# Side-chain swaps in a nanobody against ribosomal protein uL11

The target is Mycoplasma large ribosomal subunit protein uL11, possibly a single domain: MLFKSANRIAKLELIGGQAKPGPALASLGINMAQFSKDFNEKTSNRQGDRVPVVIEISPSKAFKFQLKTTPTSDLLKKAAGIEKGATNPKGEVVATLPYSKVVEIAQYKLEDSNTDNLDSMISMVMGTARQMGLKIEDKP

The starting binder is a nanobody: EVQLVESGGGLVQAGESLRLSCAASGSISVLLSMGWYRQPPGKQREGVAAIGSGGDTNYAESVKGRFAISKANAKNTVYLQMNSLRPEDTAVYYCKVDGLFSNYWGQGTQVTVSS

Structure prediction before any mutation:
């Protein structure tokens, strides 16, 4: 390397608590066993959730990683108690959610956002909910 | 930390009923849903029933019409009424509480249905 190390950035989606050595990690050249152990430890309370992860890899193959929030559609599915979300082109309602739950999800998603505008995030979460066939109760 | 206390499992004969309960305690900052999973002997854990924030319920096809999930919001408690039990319902039943930040699992309760 000619400069201060230029680190490689890799982005993956892994399942919480369930990372293991395999092709996705092998292509990065990092210690897969160590990464899997560290990831599973940090996601032990998010078992089964989709967890986007950003991995920073040095030229020496040392790594750090940052966990991102679970996708909005998955959070809405969890809140509705449904096993799978589906696109519903005919507008059928598969479940109803309280508005307060949409606000809570939006507040959580702001963590990964470049905006501090909660109203914009609420609108995006509501848009996703409607695409999934979820009805949102009116504001109290 | 959230603690899940399960009860109601046991040994029954086919055709009988059981009621499982699961009380969630501790600090749950954002509760999304509650439900039940089961792991039959030698098989993978599978979903049984769930109840969402809006009160909607979902069931596995194999238990639909026989099992009913309900909750007592004031007690953070979820119930599973299991009617018309069959030998294939034999499994360890797990309570699951889904939070926005964390998911919680109970320790499991054995349900055994003899013919």
């Amino acid at each position: 390397m000619l400069f201060k190390s230029a680190n490689r950035i890799a982005k993956l989606e892994l399942i919480g608590g369930q990372a293991k050595p395999g092709p996705a990690l092998a292509s990065l050249g990092i210690n897969m066993a160590q990464f899997s152990k560290d990831f599973n430890e940090k996601t032990s309370n998010r078992q089964g959730d989709r967890v986007p992860v950003v991995i920073e890899i040095s030229p020496s193959k040392a790594f750090k990683f940052q966990l991102k929030t679970t996708p909005t559609s998955d959070l809405l599915k969890k809140a509705a108690g449904i096993e799978k979300g589906a696109t519903n082109p005919k507008g059928e309602v598969v479940a109803t959610l309280p508005y307060s739950k949409v606000v809570e999800i939006a507040q959580y998603k702001l963590e990964d956002s470049n905006t501090d505008n909660l109203d914009s995030m609420i609108s995006m979460v509501m848009g996703t909910a409607r695409q999934m066939g979820l009805k949102i109760e009116d504001k109290p | 930390e959230v603690q899940l206390v399960e009860s109601g499992g046991g040994l029954v004969q086919a055709g009988e009923s059981l009621r499982l309960s699961c009380a969630a305690s501790g600090s749950i900052s954002v509760l999304l849903s509650m439900g039940w999973y089961r792991q039959p002997p030698g098989k993978q854990r599978e979903g049984v029933a769930a109840i969402g924030s809006g009160g909607d319920t979902n069931y596995a096809e194999s238990v639909k019409g026989r099992f009913a999930i309900s909750k007592a919001n004031a007690k953070n408690t979820v119930y599973l009424q299991m009617n018309s039990l069959r030998p294939e319902d034999t499994a360890v039943y797990y309570c699951k509480v889904d939070g926005l930040f964390s998911n919680y699992w109970g320790q499991g309760t054995q349900v055994t249905v003899s013919s």

The site spans target helices carrying Leu75, Lys78 to Ala80 and Lys101 to Tyr108, a strand carrying Asp49, and loops around Asn45, Gly81 and Thr96. Numbering is sequential along each chain, not by an antibody scheme.

All structures and binding changes here are computed predictions, not observations. Each candidate alters the working design, the best binder so far.

## Asn103Ser

In CDR3, Asn103 hydrogen-bonds to target Asn45, Gln47, Asp49 and Lys78. What would you anticipate for binding with serine here?

A predicted decline. Serine keeps only the Asp49 bond, probably being too short to span this polar patch.

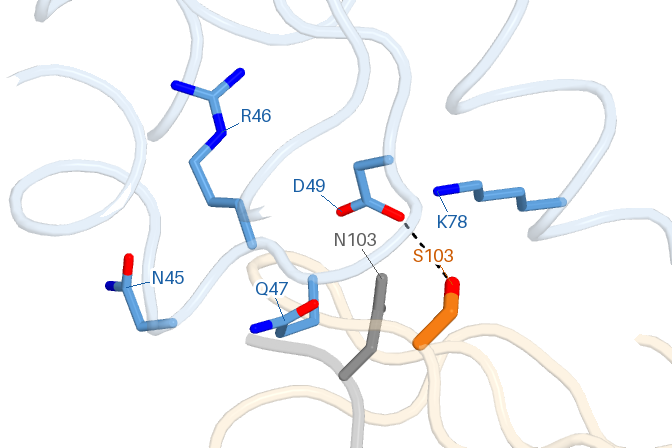
Asn103Ser near target Asn45, Asp49 and Lys78, with the old side chain gray, the new orange and target residues blue. These views use one predicted model apiece and draw its polar contacts as dashes; only those that persist from model to model count as bonds in the text.

## Ser53Leu + Phe101Val

Ser53 in CDR2 bonds backbone to backbone with target Ala79 and touches target Pro98 and Lys101; Phe101 in CDR3 rests against target Tyr108. Is predicted binding lower or higher after these swaps?

Lower. Those contacts persist, but binder Val30 and Leu100 lose target Glu104. Either swap could be responsible.

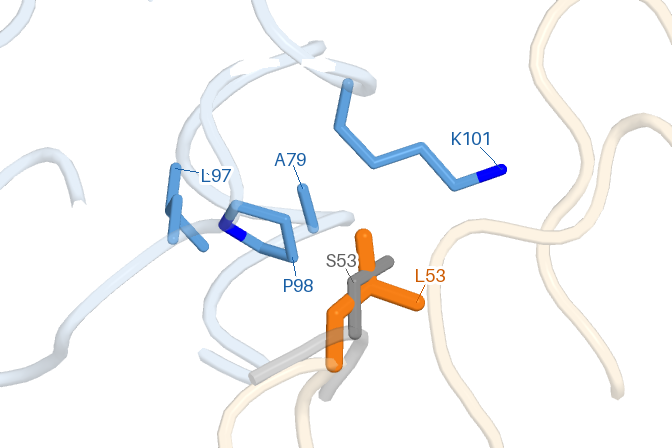
Ser53Leu near target Ala79, Pro98 and Lys101.

## Phe101Lys

Binder Phe101 lies against target Tyr108. Does a lysine variant retain less predicted affinity than the working design?

No, it holds more, and the swap is carried forward. Lysine still meets Tyr108 and adds a salt bridge to target Glu111. Its long stem and charged tip seem to suit an aromatic ring beside an acid.

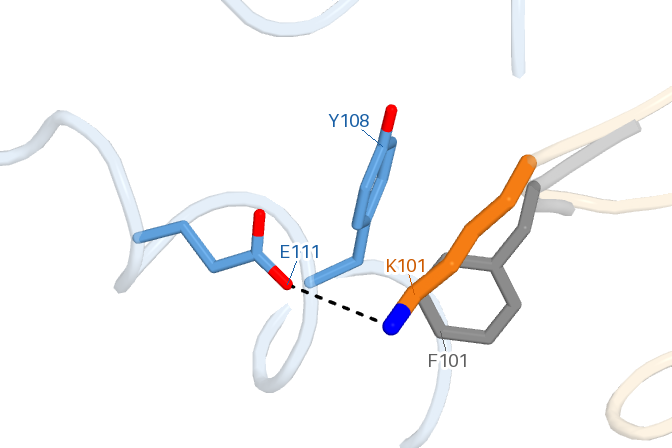
Phe101Lys with target Tyr108 and Glu111.

## Leu100Ile

Leu100 in CDR3 nestles among target Leu75, Ile105 and Tyr108. What would you expect of isoleucine?

Essentially no predicted change, so leucine stays. Isoleucine meets the same residues, though binder Gly99 loses its bond to target Lys78. This hydrophobic patch apparently accepts either shape.

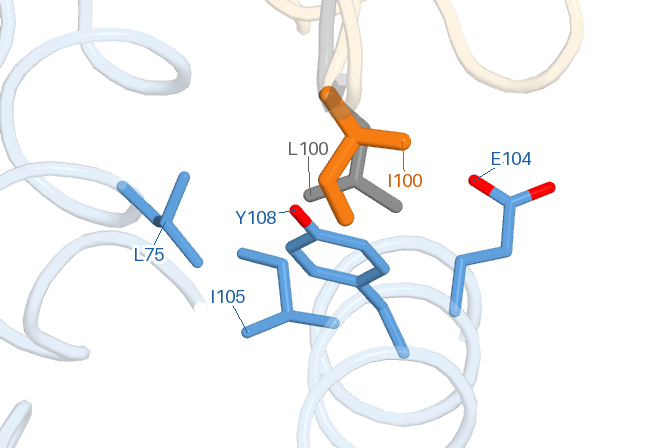
Leu100Ile among target Leu75, Ile105 and Tyr108.

## Ile51Leu

Ile51 in CDR2 only grazes target Gly81. Does leucine lower or raise predicted binding?

Neither; it is about the same, and isoleucine stays. Leucine makes no lasting target contact, so little was probably at stake.

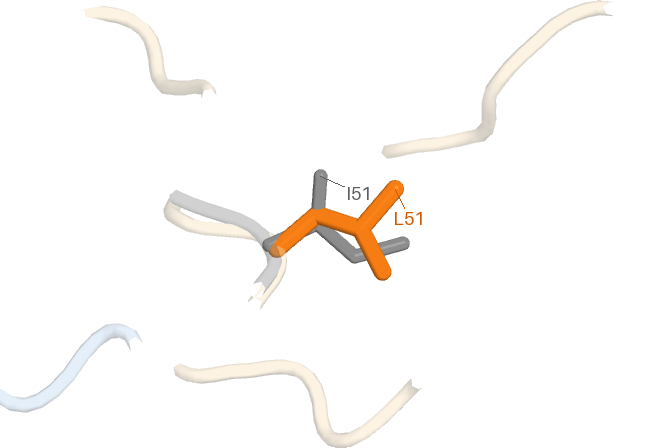
Ile51Leu, with no target residue near enough to draw.

## Gly99Thr + Ser102Gly

In CDR3, Gly99's backbone bonds to target Lys78, and Ser102 leans on target Asn45. Does this candidate retain less predicted affinity?

No, it holds more, and both swaps are kept. Thr99 has no stable target contact and Gly102 only brushes the Asn45 region, while binder Leu32 trades target Lys101 for Leu75. The contacts do not explain the gain. The loop may settle better, but neither swap can be credited alone.

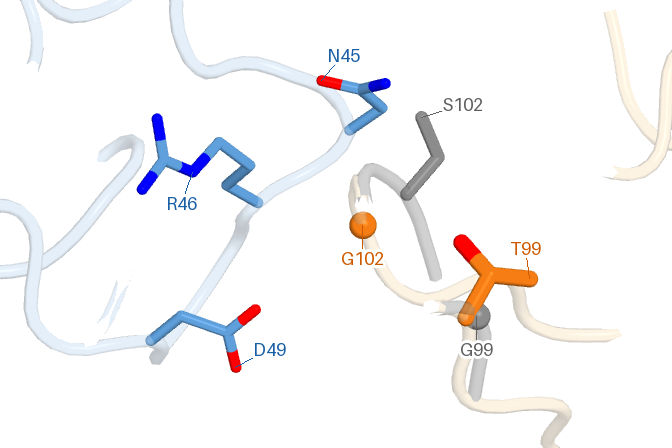
Gly99Thr + Ser102Gly near target Asn45, Arg46 and Asp49.

## Gly52Asp

Gly52 in CDR2 skims target Ala79, Ala80 and Gly81. What outcome would you anticipate with aspartate?

A steep predicted decline, with no reliable pose for the complex. There is probably little room for a side chain so near the target backbone, especially a charged one.

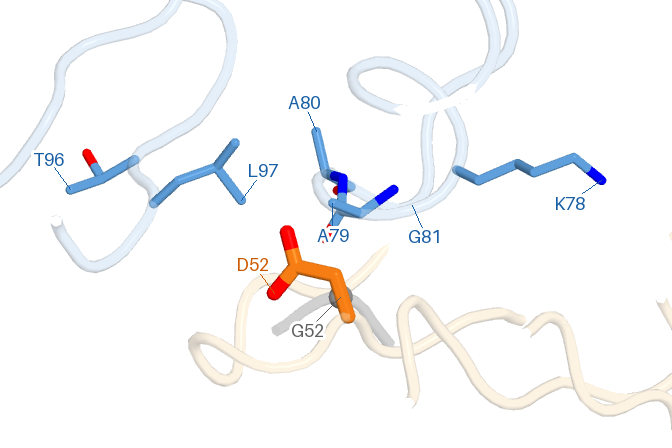
Gly52Asp laid onto the earlier pose, near target Ala79, Ala80 and Gly81.

## Leu31Trp + Leu32Tyr

In CDR1, Leu31's backbone bonds to target Lys101, and Leu32 sits against target Leu75, Lys78 and Ala79. Is predicted binding lower or higher with these aromatics?

Far lower, and the binder cannot be placed with confidence. The rings may crowd the helices, though their separate effects are unknown.

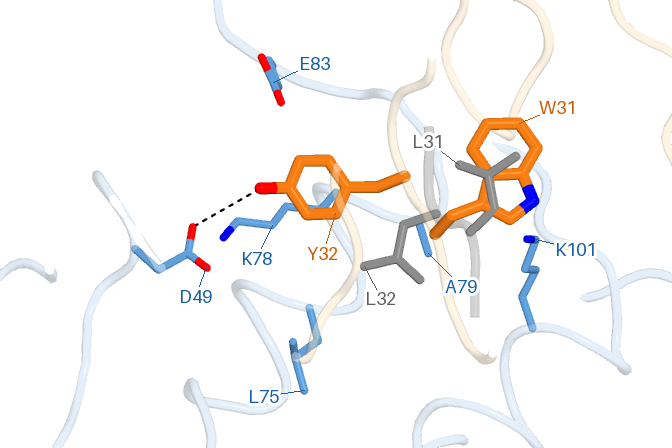
Leu31Trp + Leu32Tyr near target Leu75, Lys78, Ala79 and Lys101.

## Gly54Arg + Asp98Gly

Gly54 in CDR2 lightly touches target Ala79 and Thr96 to Pro98. Asp98 in CDR3 forms a salt bridge with target Lys78, close to the like-charged target Asp49. Does this candidate retain less predicted affinity?

Yes, much less. The binder docks differently, with Arg54 pairing with target Asp74 and Gly98 just grazing target Asn45. The lost bridge, the added bulk or both may unseat it.

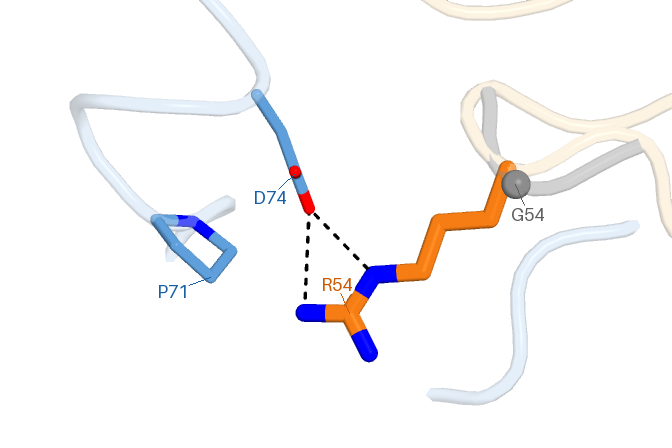
Gly54Arg near target Pro71 and Asp74, with the old binder laid onto the new pose.

## Gly52Thr + Leu100Phe

Binder Gly52 skims target Ala79 to Gly81, while Leu100 contacts target Leu75, Glu104, Ile105 and Tyr108. What would you expect from enlarging both?

A large predicted decline, with no convincing pose. Threonine may be crowded out, as aspartate seems to be, but phenylalanine could also overfill its patch.

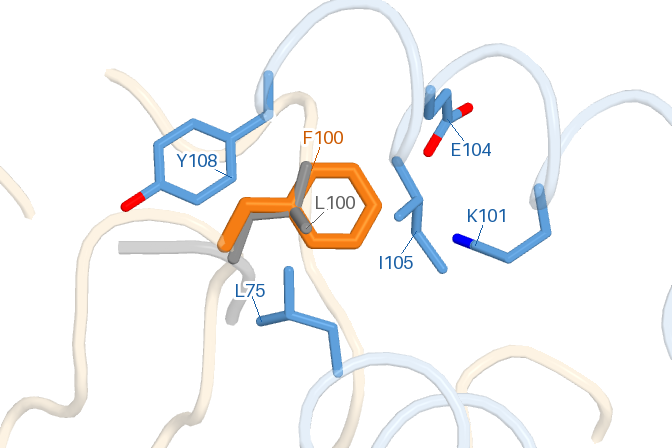
Leu100Phe among target Leu75, Glu104, Ile105 and Tyr108.

## Ser53Ile

Binder Ser53 shares a backbone bond with target Ala79 and touches target Lys101. Is predicted binding lower or higher with isoleucine?

Lower. The bond survives and isoleucine adds packing against target Ala79 and Pro98, so the contacts do not explain the loss. Together with the earlier leucine candidate, this hints that a small, polar residue fits better.

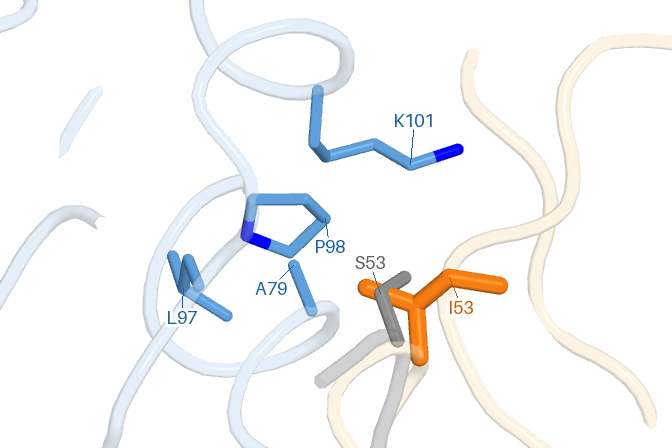
Ser53Ile near target Ala79, Pro98 and Lys101.

## Asn103Ser in the current CDR3

Binder Asn103 now bonds to target Asn45, Gln47 and Asp49. Does serine retain less predicted affinity in this setting?

Yes, it retains less. It keeps the Asn45 backbone bond and reaches target Lys78, but gives up Gln47 and Asp49. In both settings, asparagine's longer amide seems better at linking the patch.

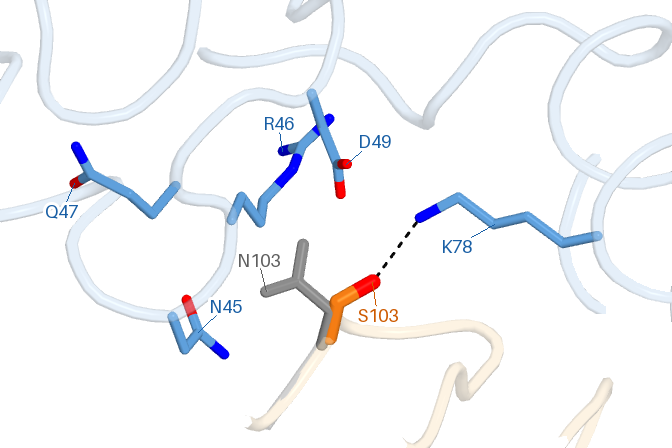
Asn103Ser near target Asn45, Gln47, Asp49 and Lys78.

## Ser33Trp + Gly54Gln

Ser33 in CDR1 bonds to the backbone of target Lys78, and binder Gly54 brushes the loop around target Pro98. What would you anticipate from these swaps?

A sharp predicted decline. Trp33 keeps the bond and meets target Gly81, and Gln54 presses on Pro98. However, the backbone bonds from binder Leu31 to target Lys101 and from binder Ser53 to target Ala79 disappear. Bulk at either position may pry the loops away.

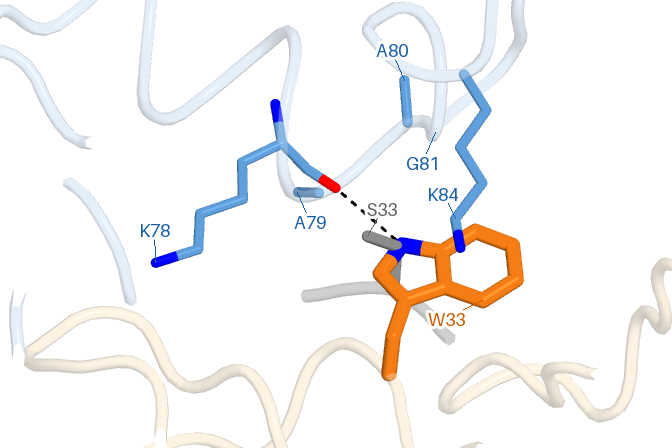
Ser33Trp near target Lys78, Ala79 and Gly81.

## Lys101Phe

Binder Lys101 rests on target Tyr108. Is predicted binding lower or higher with the original phenylalanine restored?

Much lower, with no trustworthy pose. The working design shows no steady bridge to target Glu111, so the contacts leave the size of the drop unexplained. The starting binder docks with phenylalanine, suggesting that the altered CDR3 depends more on lysine.

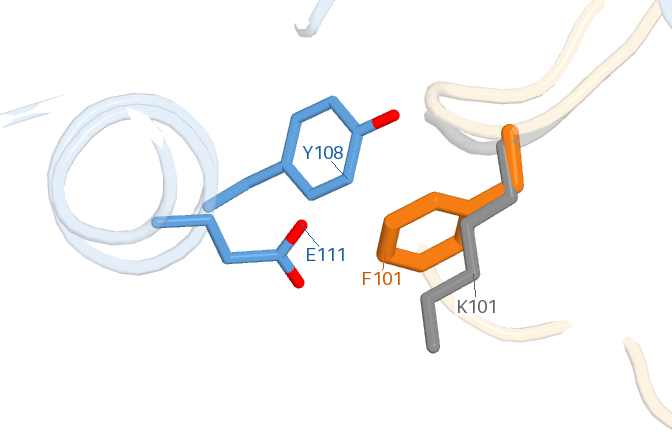
Lys101Phe laid onto the earlier pose, with target Tyr108 and Glu111.

## Ser33Gln

Binder Ser33 hydrogen-bonds to the backbone of target Lys78. Does a glutamine variant retain less predicted affinity?

Yes, it retains less. Glutamine touches Lys78 without bonding, and binder Asn58 loses its bond to target Gly81. The longer side chain probably overshoots a spot that fits serine.

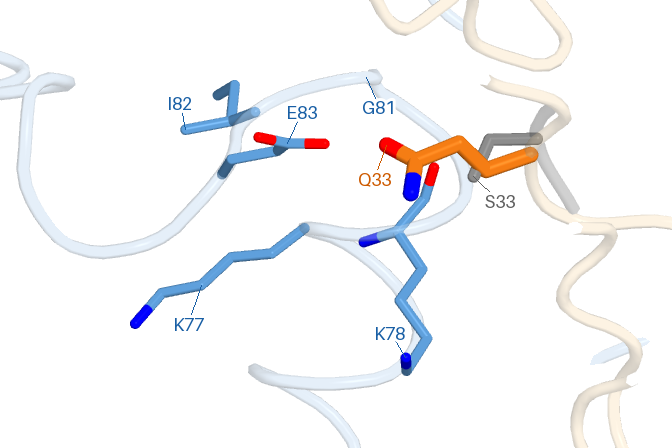
Ser33Gln near target Lys78, Gly81 and Ile82.

## Asn58Glu + Asn103Arg

Asn58 in CDR2 bonds to the backbone of target Gly81, and binder Asn103 to target Asn45, Gln47 and Asp49. What would you expect from charging both positions?

A severe predicted decline, leaving the pose unresolved. Glutamate cannot donate a hydrogen bond as asparagine can, and arginine may be too long for its patch. Either could account for the loss.

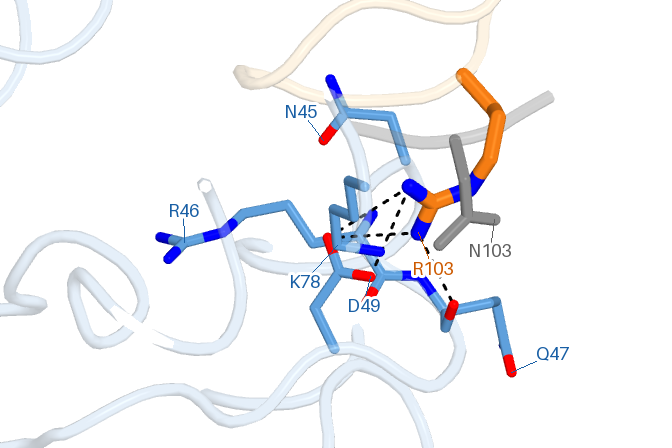
Asn103Arg near target Asn45, Gln47, Asp49 and Lys78.

## The final design

The best design carries Gly99Thr + Phe101Lys + Ser102Gly. It has a confidently modelled interface and is predicted to bind far better than the starting nanobody.

Its sequence is: EVQLVESGGGLVQAGESLRLSCAASGSISVLLSMGWYRQPPGKQREGVAAIGSGGDTNYAESVKGRFAISKANAKNTVYLQMNSLRPEDTAVYYCKVDTLKGNYWGQGTQVTVSS

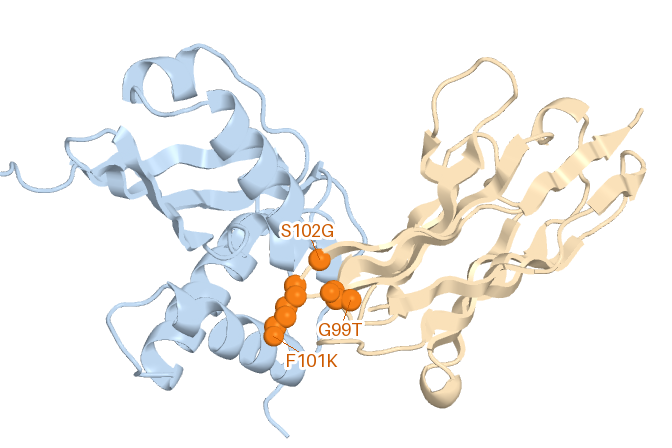
The final complex, with the target pale blue, the binder pale orange and the changed side chains as orange spheres.

## What this target wants from a binder

Along the target's Lys78 to Gly81 stretch, the predictions favor compact binder residues that allow a close approach: Gly52, and Ser33, Ser53 and Asn58, which hydrogen-bond to the target backbone. Against the target helices they favor aliphatic side chains, with the binder keeping Leu32 and accepting leucine or isoleucine at 100.

In CDR3, they favor lysine at 101 beside target Tyr108, and asparagine at 103 to link target Asn45, Gln47 and Asp49. Thr99 and Gly102 are supported only as a pair. Binder Asp98 pairs with target Lys78, though its contribution is never isolated.

The predictions disfavor aspartate at binder position 52, larger side chains at 33 and 53, phenylalanine at 101 and serine at 103. Added bulk at 31, 32, 54 and 100 also deserves caution, although it appears only in paired swaps. On this surface, extra contacts alone do not ensure better predicted binding.